Q: The target is a response regulator from Telluribacter, with this sequence: MIKNCLLIDDDIEDNFLFASALQEVAPSMVLDIEDSSVRALKRLQQDHQYCPELIFLDLNMPVLDGKECLVELRKIERFKKVPIIIYSTSSYKKDIVETEQLGSSGYIIKPSGYKEIVAKLREALYSFSGTDTKNTMDAGSI

The starting design is a 71-residue minibinder: MEELEILFAELLKDREARQYYYREMAGNAPIIYKLIKGEDLSEEEEEKLKKAFKKALKKAKKLRKEREKKQ

This is the structural model for those sequences.
Amino acid sequence: MIKNCLLIDDDIEDNFLFASALQEVAPSMVLDIEDSSVRALKRLQQDHQYCPELIFLDLNMPVLDGKECLVELRKIERFKKVPIIIYSTSSYKKDIVETEQLGSSGYIIKPSGYKEIVAKLREALYSFSGTDTKNTMDAGSI
Amino acid sequence: MEELEILFAELLKDREARQYYYREMAGNAPIIYKLIKGEDLSEEEEEKLKKAFKKALKKAKKLRKEREKKQ
């Protein structure tokens, strides 16, 4: 079970909305937010005991942008298999394709409404629950 | 609203207070969305946010004072 996640995003207002939505979806999830990609990357490179199990990553950040951050994260051995989901206002297909090629695990276009943020986070967390026993049999199949 | 906006501005400047808010006080409260989008808040909604922001700011201040004593 995923017990903790990290959001890397320099937009403080978006961070408040994300935190509120995540609390609604997964109240027992431990959320860390880093509002500096440079600080986040240094922490992840230097603190080997800090192991977020899921990372949400914004693209448009100063100094070290999200694509650069994604590349550096995937160089870290313990994060080669950790889901990294892009969480960005960008809807450009080039960004979606390019981040996938760089090793992202998913891409969420930041919704404009709170309910939609909740729905996107619920969907993302469900995707990484890892259950193969999704019960199609409960829908009346044998 | 003026007090709530002042508290929010303080929270925006205080990373430690924001970390406390995110982990402990970010509950099921679409009220923060209303504040950010400039929508009207009821008196009850406003009081809920003020209480949460004050608690986060107070907690961060207390923790900083404890660290300073150990220097």

How does it sit?

A: All structures and outcomes here come from computation, not experiment. Three binder helices meet the target, whose Phe16 is surrounded by the binder's Phe8, Leu11, Arg18, Tyr21, Tyr22 and Ile32. To one side, binder Pro30 and Tyr33 lie against target Tyr114. Binder Arg18 and Arg23 form salt bridges with target Asp35 and Asp32, respectively. Each variant is compared with the parent, the best design so far.

Q: What does A26I do? Binder Ala26, in a loop, touches target Ala19 and makes a backbone hydrogen bond to Ser20.

A: Predicted binding is about the same, so the parent stays. Ile26 has no lasting target contact, and binder Tyr33 loses a hydrogen bond. Binder Met25 moves onto target Ala19 and Ser20, perhaps compensating.

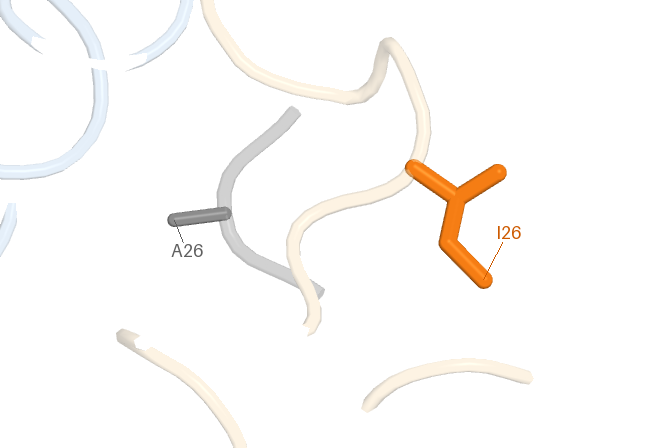
A26I, with no target residue near enough to draw; in close-ups, old side chains are gray, new ones orange and target residues blue. Dashes in these pictures mark polar contacts in a single prediction; only those that persist from model to model count as bonds in the text.

Q: What about E46Q? Binder Glu46, in helix 4, makes no steady contact with the target.

A: This variant is expected to be a stronger binder and becomes the parent. Gln46 stays clear of the target too. The edit removes a negative charge, but the contacts do not explain the gain.

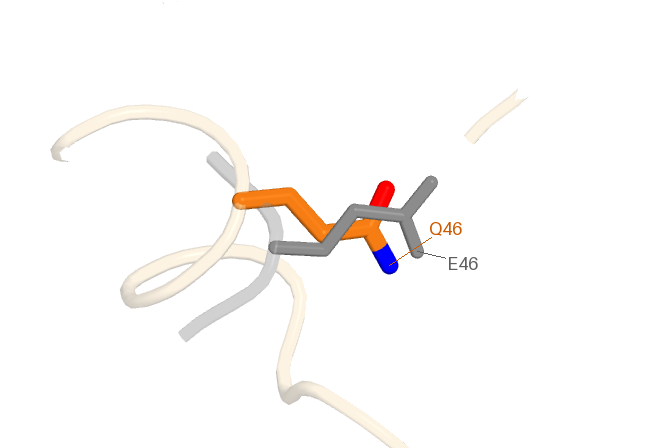
E46Q, with no target residue close enough to show.

Q: And A26F, replacing the alanine beside target Ala19 and Ser20?

A: It is computed to be unfavorable and is dropped. Phe26 keeps neither contact, while binder Met25 shifts against target Ala19 and Gln23. This loop may accommodate the ring only by rearranging.

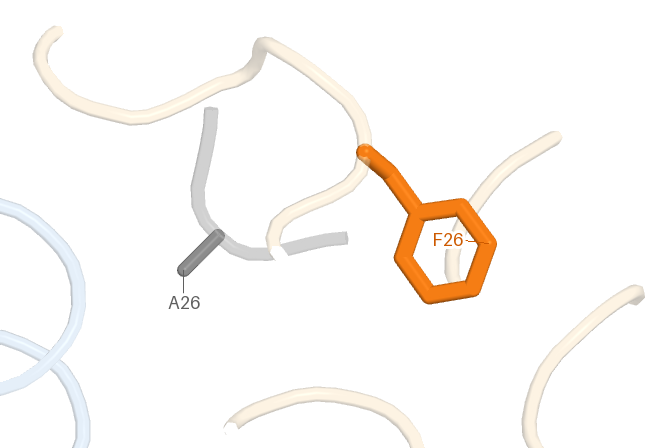
A26F, with no target residues within drawing range.

Q: How do A26L, Y33V and K37L fare together? Besides Ala26's contacts, binder Tyr33 rests on target Leu17 and Tyr114, and Lys37 grazes Ser112.

A: Predicted binding is essentially unchanged, and the parent stays. Val33 still reaches Leu17 and Tyr114, neither new leucine holds a contact, and binder Ile36 gains target Phe16. A smaller hydrophobic residue seems tolerable at 33, though the edits could offset one another.

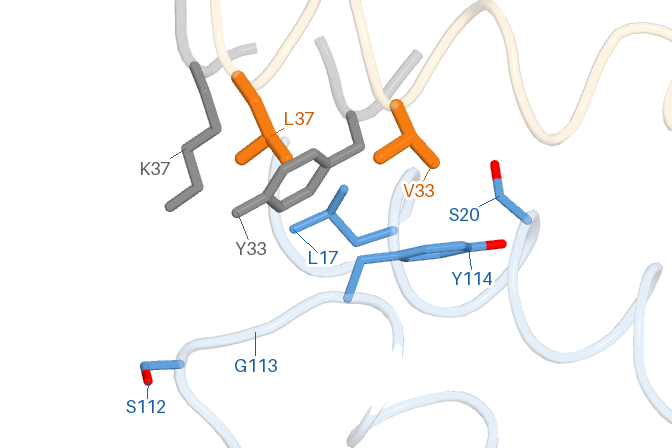
Y33V and K37L beside target Leu17, Ser20, Ser112, Gly113 and Tyr114.

Q: What happens with R23I? Binder Arg23, in helix 2, pairs with target Asp32.

A: Predicted binding is much weaker, and the edit is discarded. No reliable pose emerges, so the new contacts are unknown. Isoleucine cannot form a salt bridge, which plausibly removes an anchor.

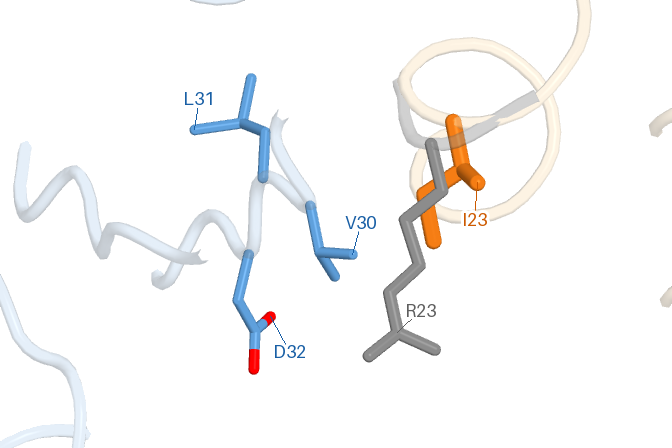
R23I near target Val30, Leu31 and Asp32.

Q: What of A26Y, at the alanine that meets target Ala19 and Ser20?

A: It is predicted to weaken binding, so Ala26 stays. Like phenylalanine, tyrosine gives up those contacts and finds no others, suggesting that a ring fits this version of the loop poorly.

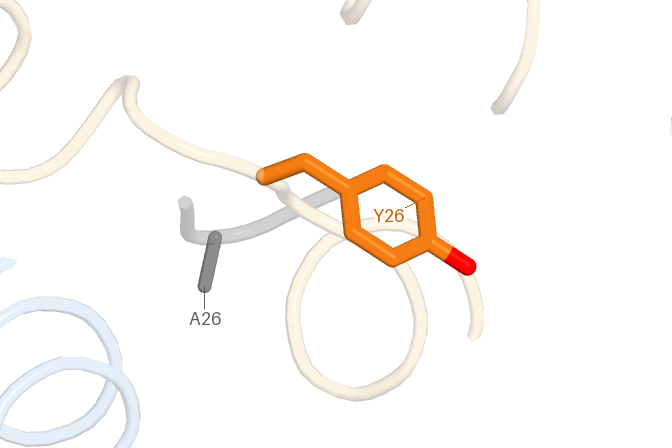
A26Y, with no target residue nearby to draw.

Q: Suppose M25S, A26F and A29G come together. Binder Met25 has no steady contact, Ala26 meets target Ala19 and Ser20, and Ala29, in helix 3, touches Tyr114.

A: This variant is expected to be a much stronger binder, and all three edits enter the parent. Ser25 meets target Gln23, Phe26 has no lasting contact, and Gly29 skims Ser20 and Tyr114. Binder Arg23 adds a hydrogen bond to the backbone of target Leu31, and Tyr33 touches Gly113.

A26F alone is computed to be unfavorable, so its effect may depend on its neighbors. Smaller residues at 25 and 29 may let the binder settle closer, but no single edit can be credited.

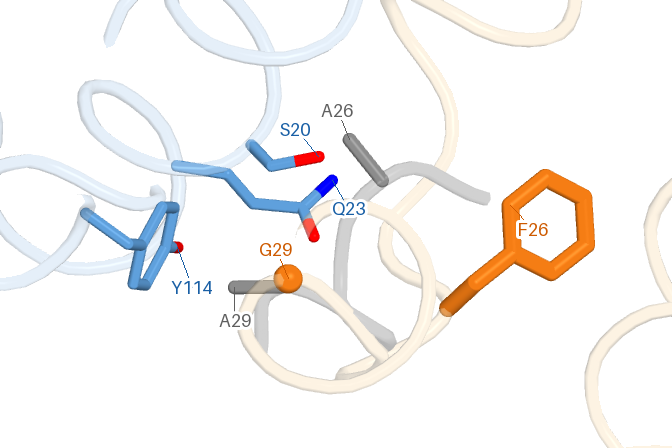
A26F and A29G with target Ser20, Gln23 and Tyr114.

Q: What does P30E do? Binder Pro30 lies against target Tyr114.

A: Predicted binding is far weaker, and proline stays. The binder takes a different pose, with Glu30 against target Pro27. Proline's compact, nonpolar ring probably suits the tyrosine better than a charged side chain, and may also shape the start of helix 3.

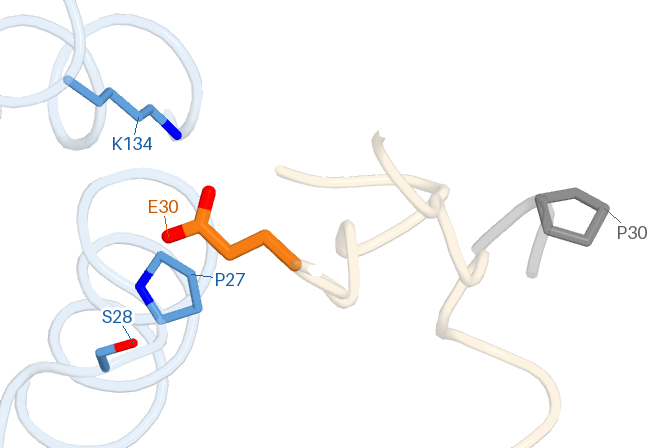
P30E with target Pro27, Ser28 and Lys134.

Q: How about F8L, Y21W and E24K? Binder Phe8 and Tyr21 both press on target Phe16, while Glu24 brushes Gln23.

A: The set is computed to be strongly unfavorable and is dropped. Trp21 still contacts Phe16 and Lys24 still brushes Gln23, but Leu8 hardly reaches Phe16 and binder Ile32 loses it. Looser packing around that ring is a likely cause, though the edits are not separated.

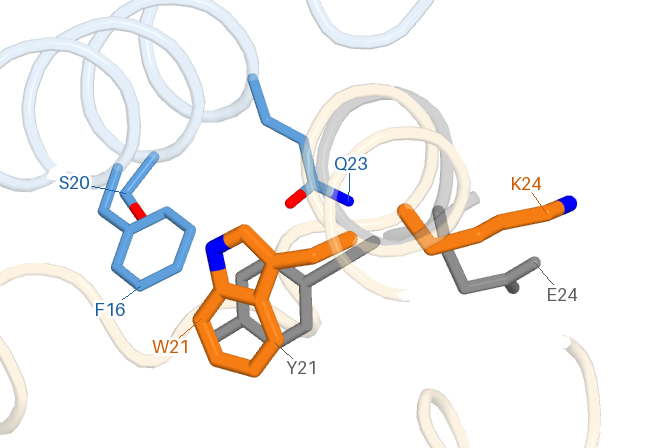
Y21W and E24K near target Phe16, Ser20 and Gln23.

Q: And Y33R? Binder Tyr33 covers target Leu17, Gly113 and Tyr114 and hydrogen-bonds to the Ser112 backbone.

A: It is predicted to weaken binding greatly, so the parent stands. Arg33 keeps Leu17 and Tyr114 but loses the rest. Since valine seems tolerated without that hydrogen bond, the likelier problem is a charge on a hydrophobic patch.

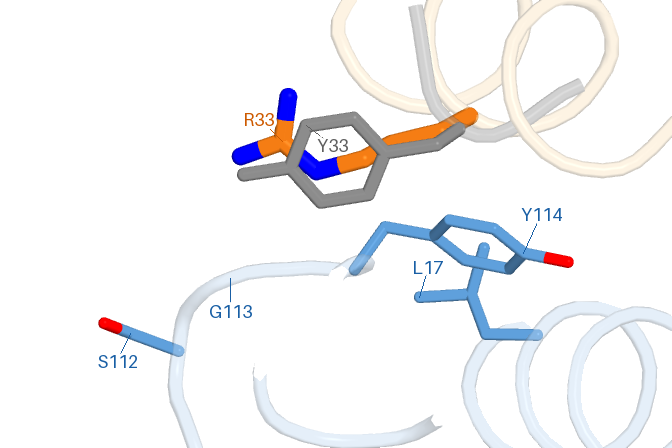
Y33R against target Leu17, Ser112, Gly113 and Tyr114.

Q: What follows from R23K, E24Q and S25Y? Binder Arg23 bonds to target Asp32 and the Leu31 backbone, Glu24 grazes Gln23, and Ser25 rests against it.

A: This variant is expected to be a weaker binder and is set aside. Lys23 keeps both bonds, Tyr25 touches target Gln23, and binder Gln24 and Tyr22 gain backbone hydrogen bonds to that glutamine. These contacts do not account for the decline.

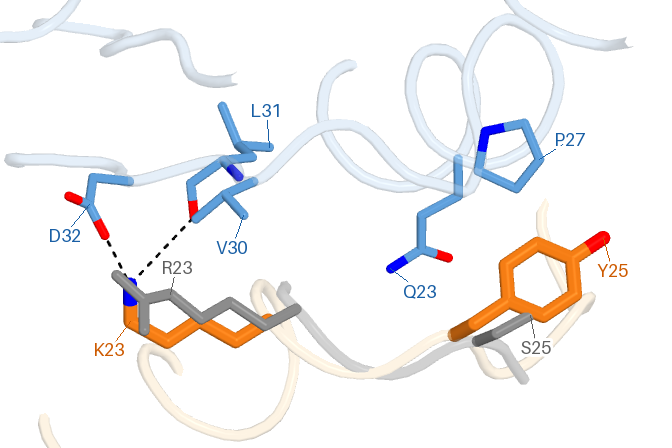
R23K and S25Y with target Gln23, Pro27, Val30, Leu31 and Asp32.

Q: What about G29L? Binder Gly29 only skims target Ser20 and Tyr114.

A: Predicted binding is much weaker, and glycine stays. Leu29 contacts target Leu17, Ser20, Ala21 and Tyr114, but binder Arg23 loses its hydrogen bond to Leu31. The side chain may act as a wedge, adding local contacts while spoiling the wider fit.

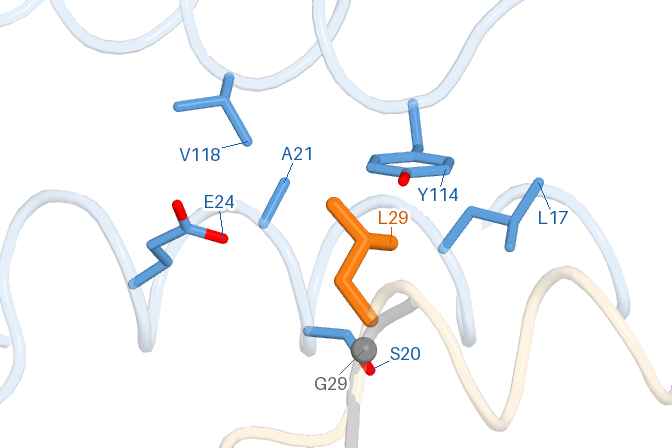
G29L among target Leu17, Ser20, Ala21, Glu24, Tyr114 and Val118.

Q: How does L12K fare? Binder Leu12, in helix 1, touches target Ile12.

A: It is predicted to strengthen binding and is carried into the parent. Lys12 keeps the Ile12 contact and adds a salt bridge to target Glu13. Lysine probably suits this spot because its carbon chain can cover the isoleucine while its charged tip reaches the acid.

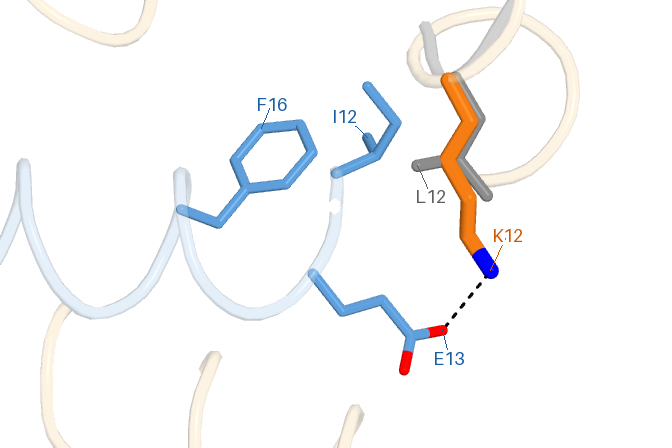
L12K beside target Ile12, Glu13 and Phe16.

Q: What does I32W do? Binder Ile32, in helix 3, sits against target Phe16.

A: The edit is computed to be unfavorable and is not kept. Trp32 contacts target Glu13, Phe16 and Leu17 and hydrogen-bonds to the Glu13 backbone. Binder Phe8 and Phe53 gain contacts too, but Lys12 loses its salt bridge. The large ring may disturb its neighbors enough to outweigh the additions.

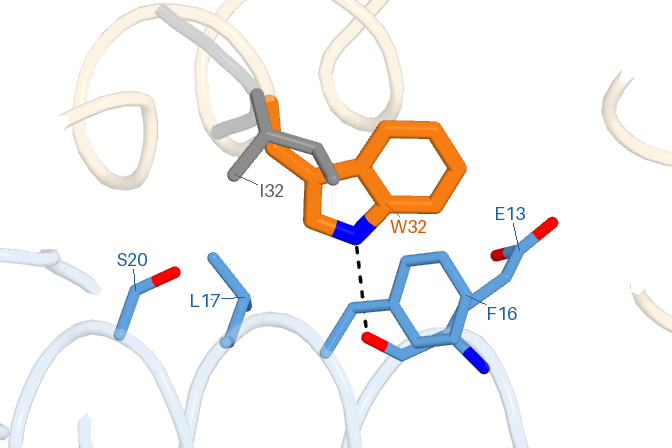
I32W with target Glu13, Phe16, Leu17 and Ser20.

Q: And K12R, Y22F and I32L together? Binder Lys12 meets target Ile12 and Glu13, Tyr22 spans Asn15, Phe16, Ala19 and Ile33, and Ile32 touches Phe16.

A: Predicted binding is weaker, so the parent stays. All three replacements keep those partners, and Arg12 retains the salt bridge while also lying against Glu13. The contacts reveal neither a cause nor which edit is responsible.

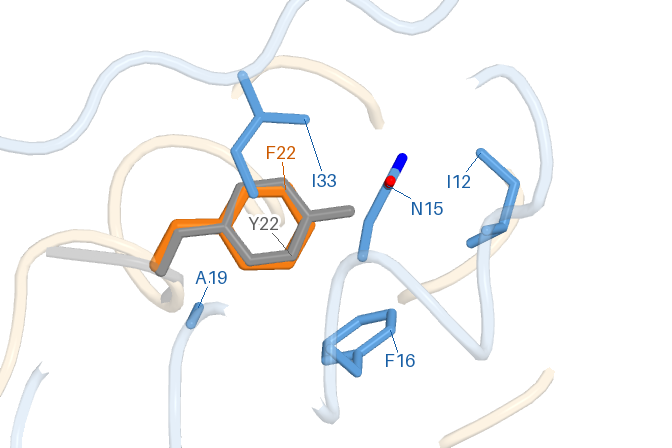
Y22F with target Ile12, Asn15, Phe16, Ala19 and Ile33.

Q: What happens with G29A, at the glycine that skims target Ser20 and Tyr114?

A: The variant is expected to be a far weaker binder and is dropped. Ala29 presses on Ser20, while binder Pro30 loses target Tyr114 and Tyr33 loses its hydrogen bond to Ser112. Together with the leucine result, this suggests that the current fit leaves no room for even a methyl group.

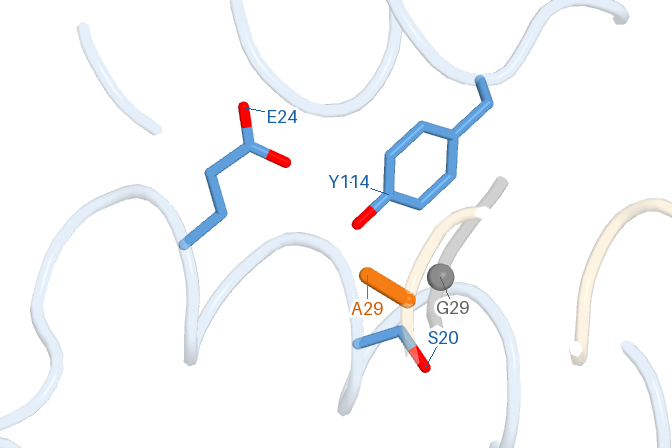
G29A near target Ser20, Glu24 and Tyr114.

Q: How about F8K, R15Y and P30A? Binder Phe8 touches target Phe16, Arg15 lies against the like-charged Arg39, and Pro30 rests on Tyr114.

A: Together they are predicted to weaken binding sharply, and none is kept. Lys8 forms a salt bridge with target Glu13, Tyr15 hydrogen-bonds to Glu34, and binder Ile32 gains Leu17. However, position 8 leaves Phe16, and Ala30 scarcely reaches Tyr114. Lost packing on both rings may outweigh the new bonds, though no edit is isolated.

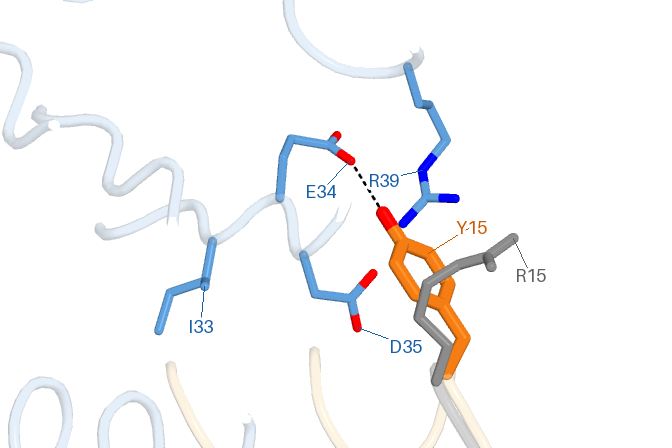
R15Y near target Ile33, Glu34, Asp35 and Arg39.

Q: Which design comes out best overall?

A: The L12K variant, which also carries M25S, A26F, A29G and E46Q. Its predicted binding is much stronger than the starting design's, and its interface is modelled with confidence.

Its sequence is: MEELEILFAELKKDREARQYYYRESFGNGPIIYKLIKGEDLSEEEQEKLKKAFKKALKKAKKLRKEREKKQ

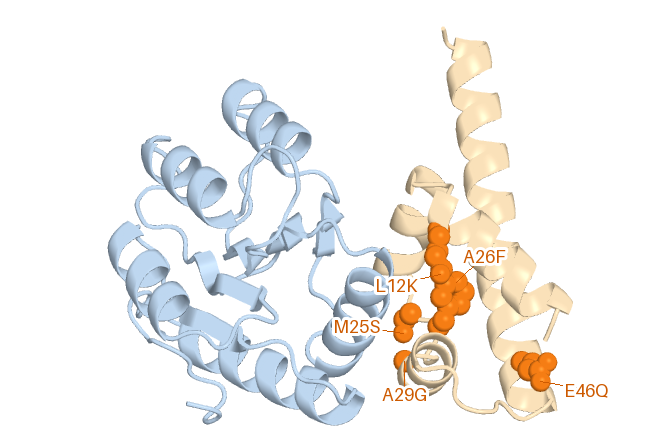
The final complex, with the target pale blue, the binder pale orange and side chains that differ from the start as orange spheres.

Q: What does this target want from a binder?

A: The predictions favor a snug cover for target Phe16, supplied by binder Phe8, Leu11, Arg18, Tyr21, Tyr22 and Ile32. At the patch around target Leu17 and Tyr114, they favor proline at binder position 30 and a largely hydrophobic residue such as tyrosine at 33. They also favor glycine at 29, in the loop setting provided by Ser25 and Phe26.

Around this core, the favored design sets positive side chains against the target's acids: Lys12 at Glu13 and Arg23 at Asp32, along with the never-varied Arg18 at Asp35.

The predictions argue against charge at binder positions 30 and 33, a hydrophobic replacement for Arg23, tryptophan at 32, and an aromatic ring at 26 without changes to its neighbors. Extra contacts are not expected to help when they come at the cost of the surrounding fit.